User: Here is a nanobody and its target, a CRM domain-containing protein, or possibly one domain of it.

Target: MLTSKQRAFLKSEAHSLKPIVQIGKNGLNDQIKTSVRNALDARELIKVTLLQNTDEDIHEVAEILEDEIGLETVLKIGRILILYKESSRKDNRKLSVKVKAI

Starting nanobody: DVQLQASGGGSVQAGGSLRLSCVASQNVSSFTRIGWYRQVPGSQRERVALIKGDKTVYAGSVEGRFTISRDNAKNSIYLQMNNLKPEDSAVYYCRAYKSQTYWGQGTQVTVSS

Predicted complex (target, then binder):
């Protein structure tokens, strides 16, 4: 569970991110969840956008992703989710090393 | 694929009650999240009630007045709505989730003062 300082650091790091996963008309599904898992394993911090054509509720999406993937939601604002998870691959743990040092 | 059929809406005076039903084409016990949402024109759908495992969650505006339940034998999800208020007027949608989201087609609830 992230502390307030760790969360503030991750919010700062997320400022320049571009969305790499978009949830549209087809909603949250297995392909989207696989994309989220793979992106977090590679990058540890990602931006997910709910497009205007989705009927998905951002709070529900965050809850499902937290429960099923075991990630942390850093920020939830408008149609944007900022998600964090330590990579399972040591070579990819660049951001999480900094987070743990806080 | 999963189909959800919502029913039980209608017109009622403030203070009245309605019971919404949602019949699923598959066993409701297989869904990990089931709930009811509502939508007024021009707004996004908002969660009213959720069953997740053994837990239920309600929107603050309906807590104490609405009760979500399910009947696995009838493949049905219910929303008992008591002490209805004009601000409860909306189209109500049942929702089920297992690996992806499924929506019912909605049932209109109209509460007059």
């Amino acid at each position: 569970m992230l502390t307030s300082k760790q969360r503030a650091f991750l919010k700062s790091e997320a400022h320049s991110l571009k969305p790499i996963v978009q949830i549209g008309k087809n909603g949250l599904n297995d392909q989207i969840k696989t994309s989220v898992r793979n992106a977090l394993d590679a990058r540890e911090l990602i931006k997910v956008t709910l497009l205007q054509n989705t009927d998905e509720d951002i709070h529900e999406v965050a809850e499902i992703l937290e429960d099923e993937i075991g990630l942390e939601t850093v920020l939830k604002i408008g149609r944007i989710l900022i998600l964090y998870k330590e990579s399972s691959r040591k070579d990819n743990r660049k951001l999480s090393v900094k987070v743990k040092a806080i | 694929d999963v189909q959800l059929q919502a029913s039980g809406g209608g017109s009622v005076q403030a203070g009245g009650s309605l019971r919404l039903s949602c019949v699923a084409s598959q066993n409701v016990s297989s869904f990990t999240r089931i709930g009811w949402y509502r939508q007024v024109p021009g707004s996004q759908r908002e969660r009213v009630a959720l069953i997740k495992g053994d837990k239920t969650v309600y929107a603050g505006s309906v807590e104490g007045r609405f009760t979500i339940s399910r009947d696995n034998a009838k493949n049905s999800i219910y929303l008992q709505m008591n002490n209805l208020k004009p601000e409860d007027s909306a189209v109500y949608y049942c929702r089920a989730y297992k690996s992806q989201t499924y929506w019912g087609q909605g049932t209109q609830v109209t509460v007059s003062s």

How does it sit?

Expert: All structures here are predictions, and any verdict on binding is computed from them rather than measured. Numbering runs sequentially along each chain, not by an antibody scheme.

The nanobody faces an acidic helix and the loops nearby. Its CDR1 residue R33 forms salt bridges with target E60, E63 and D67 and lies against I64. Framework R45 pairs with target D55, R47 with E60 and E63, and K52 in CDR2 with D67. Framework Y37 and W103 rest on target D57 and D55, respectively.

In CDR3, R95 pairs with target E56 and E60, while Y97 lies against I64 and E68 and hydrogen bonds to K33 and E68. The binder's S99 backbone also bonds to target K33, Q100 touches N29, and T101 bonds to E56.

User: Each step puts substitutions into the parent, the best design so far. What does S29F/T101S do?

Expert: It leaves predicted binding essentially unchanged. Binder position 29, in CDR1, makes no lasting contact with either side chain. Serine at 101 retains threonine's hydroxyl and the hydrogen bond to target E56, though binder Y37 and Y97 lose some packing. The starting design remains the parent.

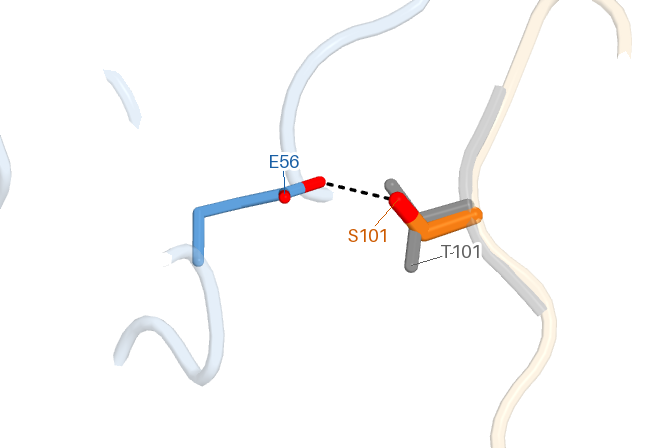
T101S beside target E56, with the old side chain gray, the new one orange and target residues blue. The close-ups each come from a single predicted structure, whose polar contacts are dashed; the text follows the consensus of the predictions, so the two can differ.

User: What about L50F/K98R?

Expert: This is a better predicted binder and becomes the parent. Position 50 in CDR2 only grazes target E60 and E63 before and after, and position 98 in CDR3 has no steady contact. Elsewhere, binder R33 and R47 settle against target E60, and R47 gains a salt bridge to D57. Any benefit seems indirect and cannot be assigned to either substitution.

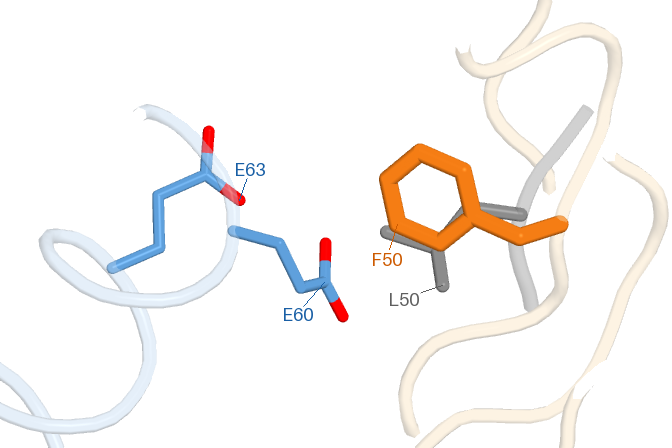
L50F with target E60 and E63.

User: And R33V/K52R/Q100W?

Expert: It is predicted to weaken binding greatly, and the model cannot place the nanobody reliably. Valine cannot form binder R33's salt bridges to target E60, E63 and D67, a plausible cause. However, K52R also lengthens the side chain paired with D67, and Q100W puts a large ring where glutamine touched target N29.

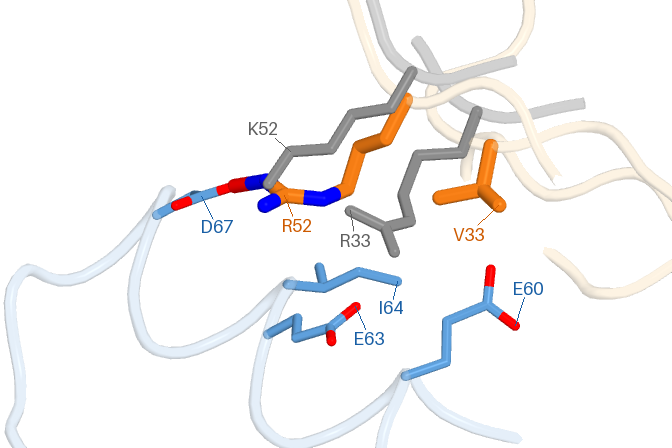
R33V and K52R with target E60, E63, I64 and D67.

User: How does R95L/S99E/Q100L fare?

Expert: It is a much poorer predicted binder. L95 still touches target E60 but loses the salt bridges to E56 and E60. E99 trades the backbone bond to target K33 for one to L28, touches N29 and brings its negative charge near D30. L100 lies against target N26 instead of N29. Binder Y37 and Y97 gain hydrogen bonds, but R45 and R47 lose salt bridges to target D55 and D57. Charge repulsion and a shifted CDR3 may both contribute.

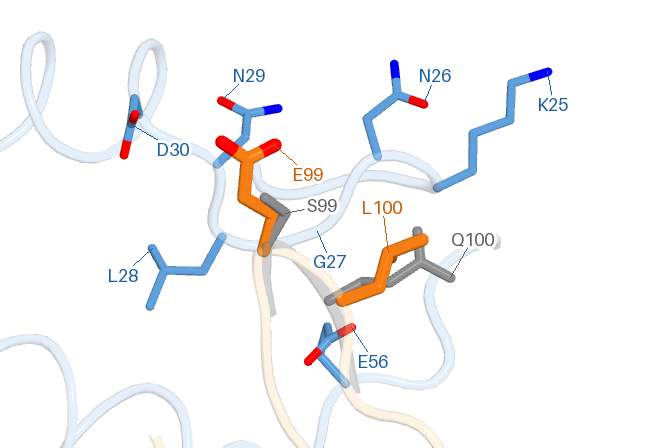
S99E and Q100L with target K25 through D30 and E56, the old binder laid onto the new pose.

User: What happens with R33N/F50A/Y97D?

Expert: Predicted binding weakens sharply, leaving no trustworthy arrangement. N33 lacks the charge that suited the acidic helix, and A50 shrinks a side chain that hardly touched it. D97 replaces the ring lying against target I64 with an acid that would sit near E68, probably a poor match.

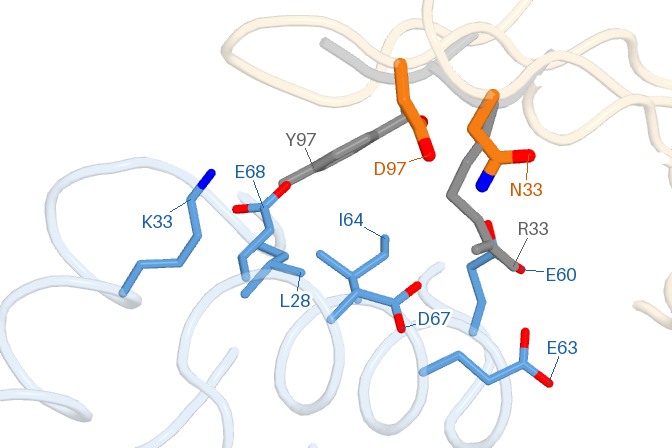
Y97D and R33N laid onto the parent's pose, with target L28, K33, E60, E63, I64, D67 and E68.

User: And Y97L/S99T/T101I?

Expert: This variant is a far poorer predicted binder, with no dependable placement. Leucine cannot make Y97's hydrogen bonds to target K33 and E68, and isoleucine lacks T101's hydroxyl for E56. T99 adds a branch beside the backbone that bonded to target K33. Lost polar contacts could explain the result.

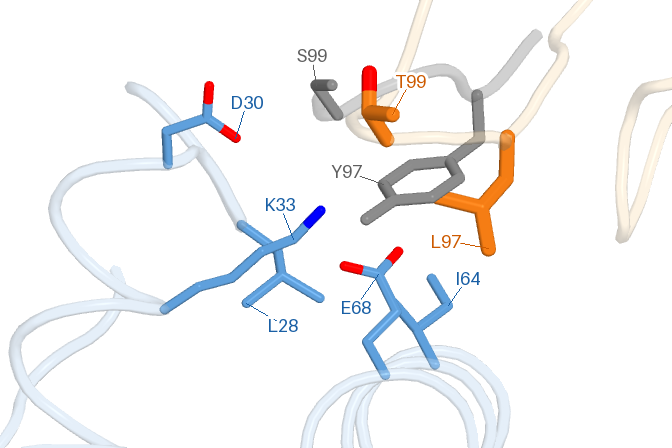
Y97L and S99T with target L28, D30, K33, I64 and E68.

User: What of F50P/R95S/Y97L?

Expert: These are predicted to weaken binding severely, and the docking is uncertain. S95 gives up the salt bridges to target E56 and E60, L97 removes the tyrosine's ring and hydroxyl, and proline may distort the strand at binder position 50. Their effects cannot be separated.

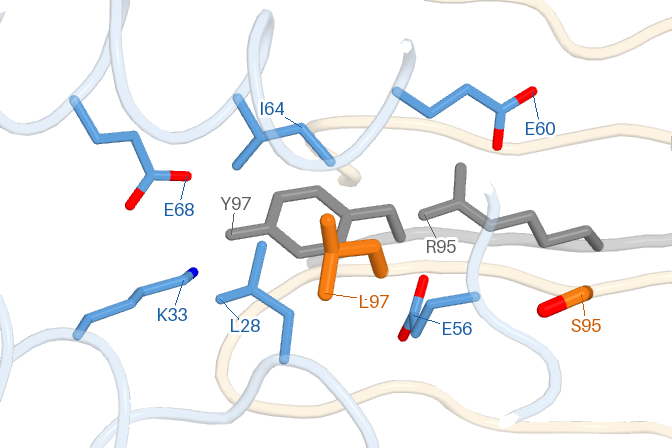
Y97L and R95S with target L28, K33, E56, E60, I64 and E68.

User: What does G53N/T101Q give?

Expert: A poorer predicted binder. Position 53 in CDR2 stays out of steady contact. T101 both bonded to and rested on target E56, whereas the longer glutamine only brushes G27, L28 and E56, suggesting a looser fit. Binder Y37 gains a hydrogen bond to target E60, but the salt bridges from R45 to D55 and from R47 to E60 disappear.

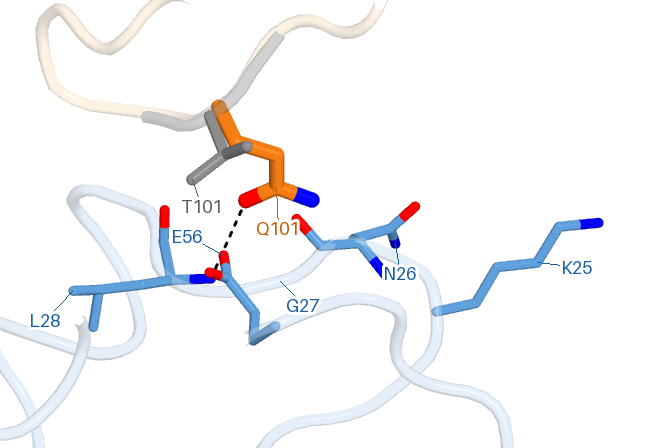
T101Q with target K25, N26, G27, L28 and E56.

User: How about T56L/R95N?

Expert: The pair is predicted to strengthen binding and becomes the parent. Binder position 56 in CDR2 has no steady contact either way. N95 gives up arginine's salt bridges to target E56 and E60, and R45 and R47 lose theirs to D55 and D57. Meanwhile, binder K52 gains bridges to target E60 and E63. That rearrangement may compensate, though the contacts do not clearly explain a net gain. R95 appears dispensable here, so its loss need not explain the earlier declines.

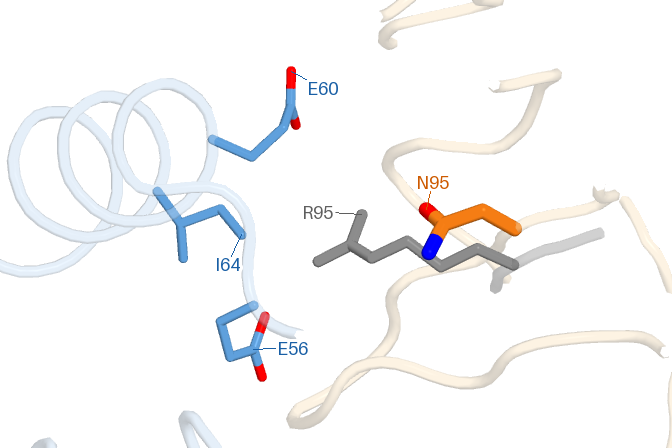
R95N with target E56, E60 and I64.

User: What does Y97D/S99T do to this parent?

Expert: It is predicted to weaken binding drastically, with no clear pose emerging. Aspartate removes the ring from target I64 and would put like charges together at E68. Threonine could still offer a backbone bond to target K33, so I suspect position 97, without being able to isolate it.

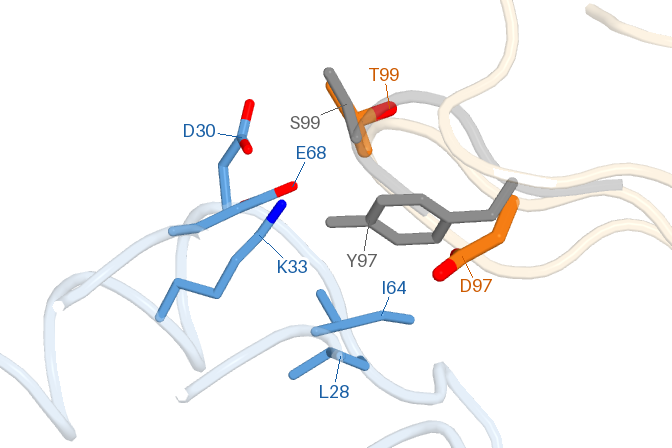
Y97D and S99T laid onto the parent's pose, with target L28, D30, K33, I64 and E68.

User: And Y97F/S99N?

Expert: It is also a much poorer predicted binder, and its position is unresolved. Phenylalanine keeps the ring but lacks the hydroxyl for hydrogen bonding to target K33 and E68. That suggests a ring is not enough, although the larger N99 might also disturb the loop.

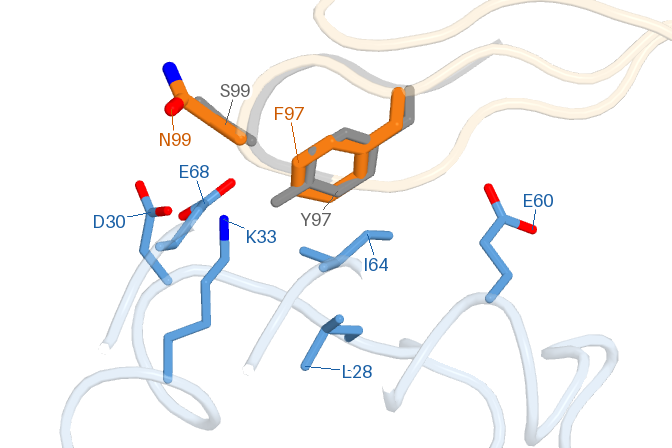
Y97F and S99N with target L28, D30, K33, E60, I64 and E68.

User: What about Y97R/S99Y?

Expert: Predicted binding becomes far weaker, without a credible complex. Arginine could in principle pair with target E68, but it would also approach the positive K33 and lacks tyrosine's ring for I64. Y99 adds considerable bulk where the binder's backbone met target K33.

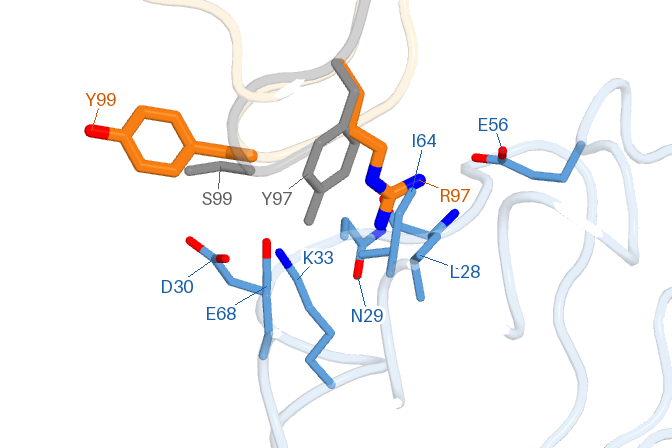
Y97R and S99Y laid onto the parent's pose, with target L28, N29, D30, K33, E56, I64 and E68.

User: How does F50L/V57E/N95Y come out?

Expert: It is a better predicted binder and is carried forward as the parent. The restored L50 rests against target E60, where F50 no longer had steady contact, and Y95 lightly touches E60 and I64. Binder Y37 gains a hydrogen bond to target D57 and R45 regains its bridge to D55, while R47 loses its bridge to E63. The binder's new E57, in CDR2, sits near target E60 and E63, which should be repulsive. The added contacts may outweigh that, but no single substitution can take the credit.

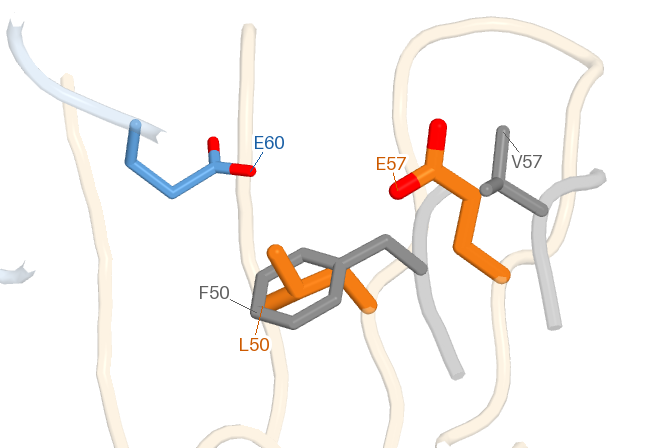
V57E and F50L with target E60.

User: And L50R/Y97H/Q100V?

Expert: This set is predicted to weaken binding greatly, and no reliable pose is found. Histidine is aromatic and polar, but may be too short to match Y97, which now lies against target L28, I64 and E68 while bonding to K33 and E68. R50 might crowd target E60 despite its suitable charge, and V100 replaces the glutamine touching N29.

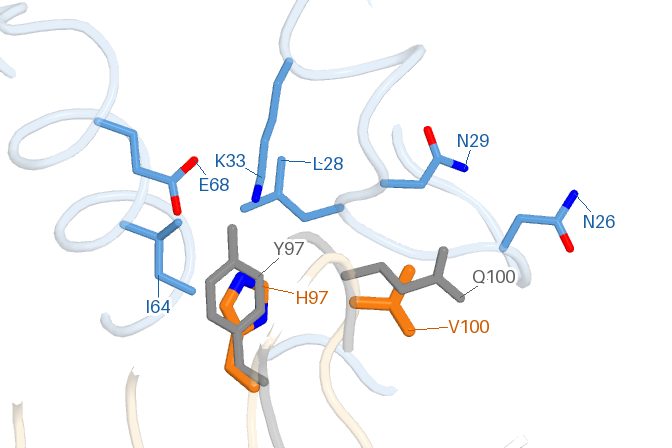
Y97H and Q100V with target N26, L28, N29, K33, I64 and E68.

User: What happens with L50N/Q100T/T101Y?

Expert: The result is a poorer predicted binder. N50 and T100 only skim target E60 and N29, respectively, where their predecessors packed. Y101 reaches target E56, E60 and I64 and bonds to E60, but loses T101's hydrogen bond to E56 and its backbone bond to L28. Binder K52 also loses its bridge to target E60. The ring's wider reach apparently does not offset these losses.

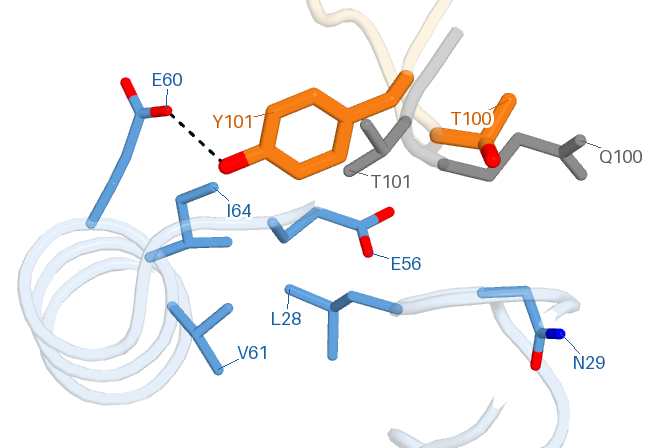
T101Y and Q100T with target L28, N29, E56, E60, V61 and I64.

User: What about K52G/Y97F/S99A?

Expert: Binding is predicted to weaken substantially, and the nanobody's placement is doubtful. G52 cannot form the salt bridges to target E60 and E63, and F97 lacks the hydroxyl for K33 and E68. A99 could still bond through its backbone, so the other substitutions are likelier causes.

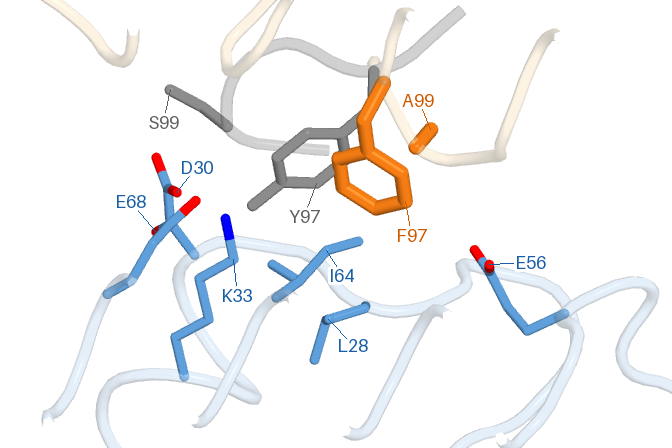
Y97F and S99A with target L28, D30, K33, E56, I64 and E68.

User: And R33H/T101N?

Expert: This is a far poorer predicted binder, although it still has a defined pose. H33 touches target I64 and hydrogen bonds to E60, but the salt bridges to E60, E63 and D67 are gone, as expected for a shorter, mostly neutral side chain. N101 keeps its contacts with target E56 but loses the backbone bond to L28, and L50 comes away from E60. The missing arginine is probably the larger cost.

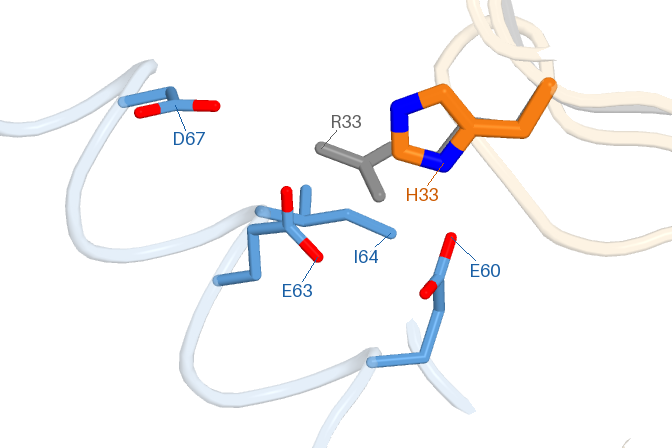
R33H with target E60, E63, I64 and D67.

User: Which design is best overall?

Expert: The parent produced by F50L/V57E/N95Y. It differs from the start by T56L/V57E/R95Y/K98R and is a far better predicted binder, though confidence in its modelled interface is only moderate.

Final nanobody: DVQLQASGGGSVQAGGSLRLSCVASQNVSSFTRIGWYRQVPGSQRERVALIKGDKLEYAGSVEGRFTISRDNAKNSIYLQMNNLKPEDSAVYYCYAYRSQTYWGQGTQVTVSS

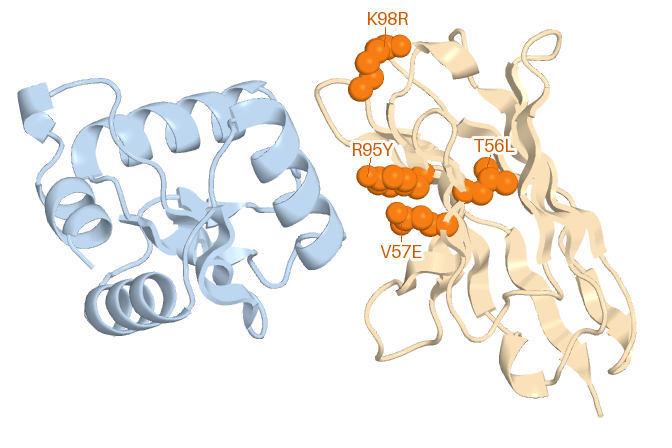
The final complex, with the target pale blue, the binder pale orange and side chains that differ from the start as orange spheres.

User: So what does this target want from a binder?

Expert: The predictions favor a long, positive side chain at binder position 33, spanning target E60, E63 and D67, supported by K52 on the same helix and R45 at target D55. They favor tyrosine at 97, with a ring for target L28 and I64 and a hydroxyl for K33 and E68. Every variant replacing R33 or Y97 is a much poorer predicted binder, though each carries other substitutions too.

Around these, they favor a small hydroxyl side chain at binder 101 for target E56, S99 with its backbone bond to K33, and Q100 against N29. Framework Y37 and W103 cover target D57 and D55. Binder position 50 accepts leucine or phenylalanine, and 95 needs no positive charge.

The changes to avoid are removing the charge at binder 33, replacing Y97, enlarging 99 through 101, and placing acids near target D30 or E68. The gains in predicted binding come from changes around the main contacts that leave R33 and Y97 in place.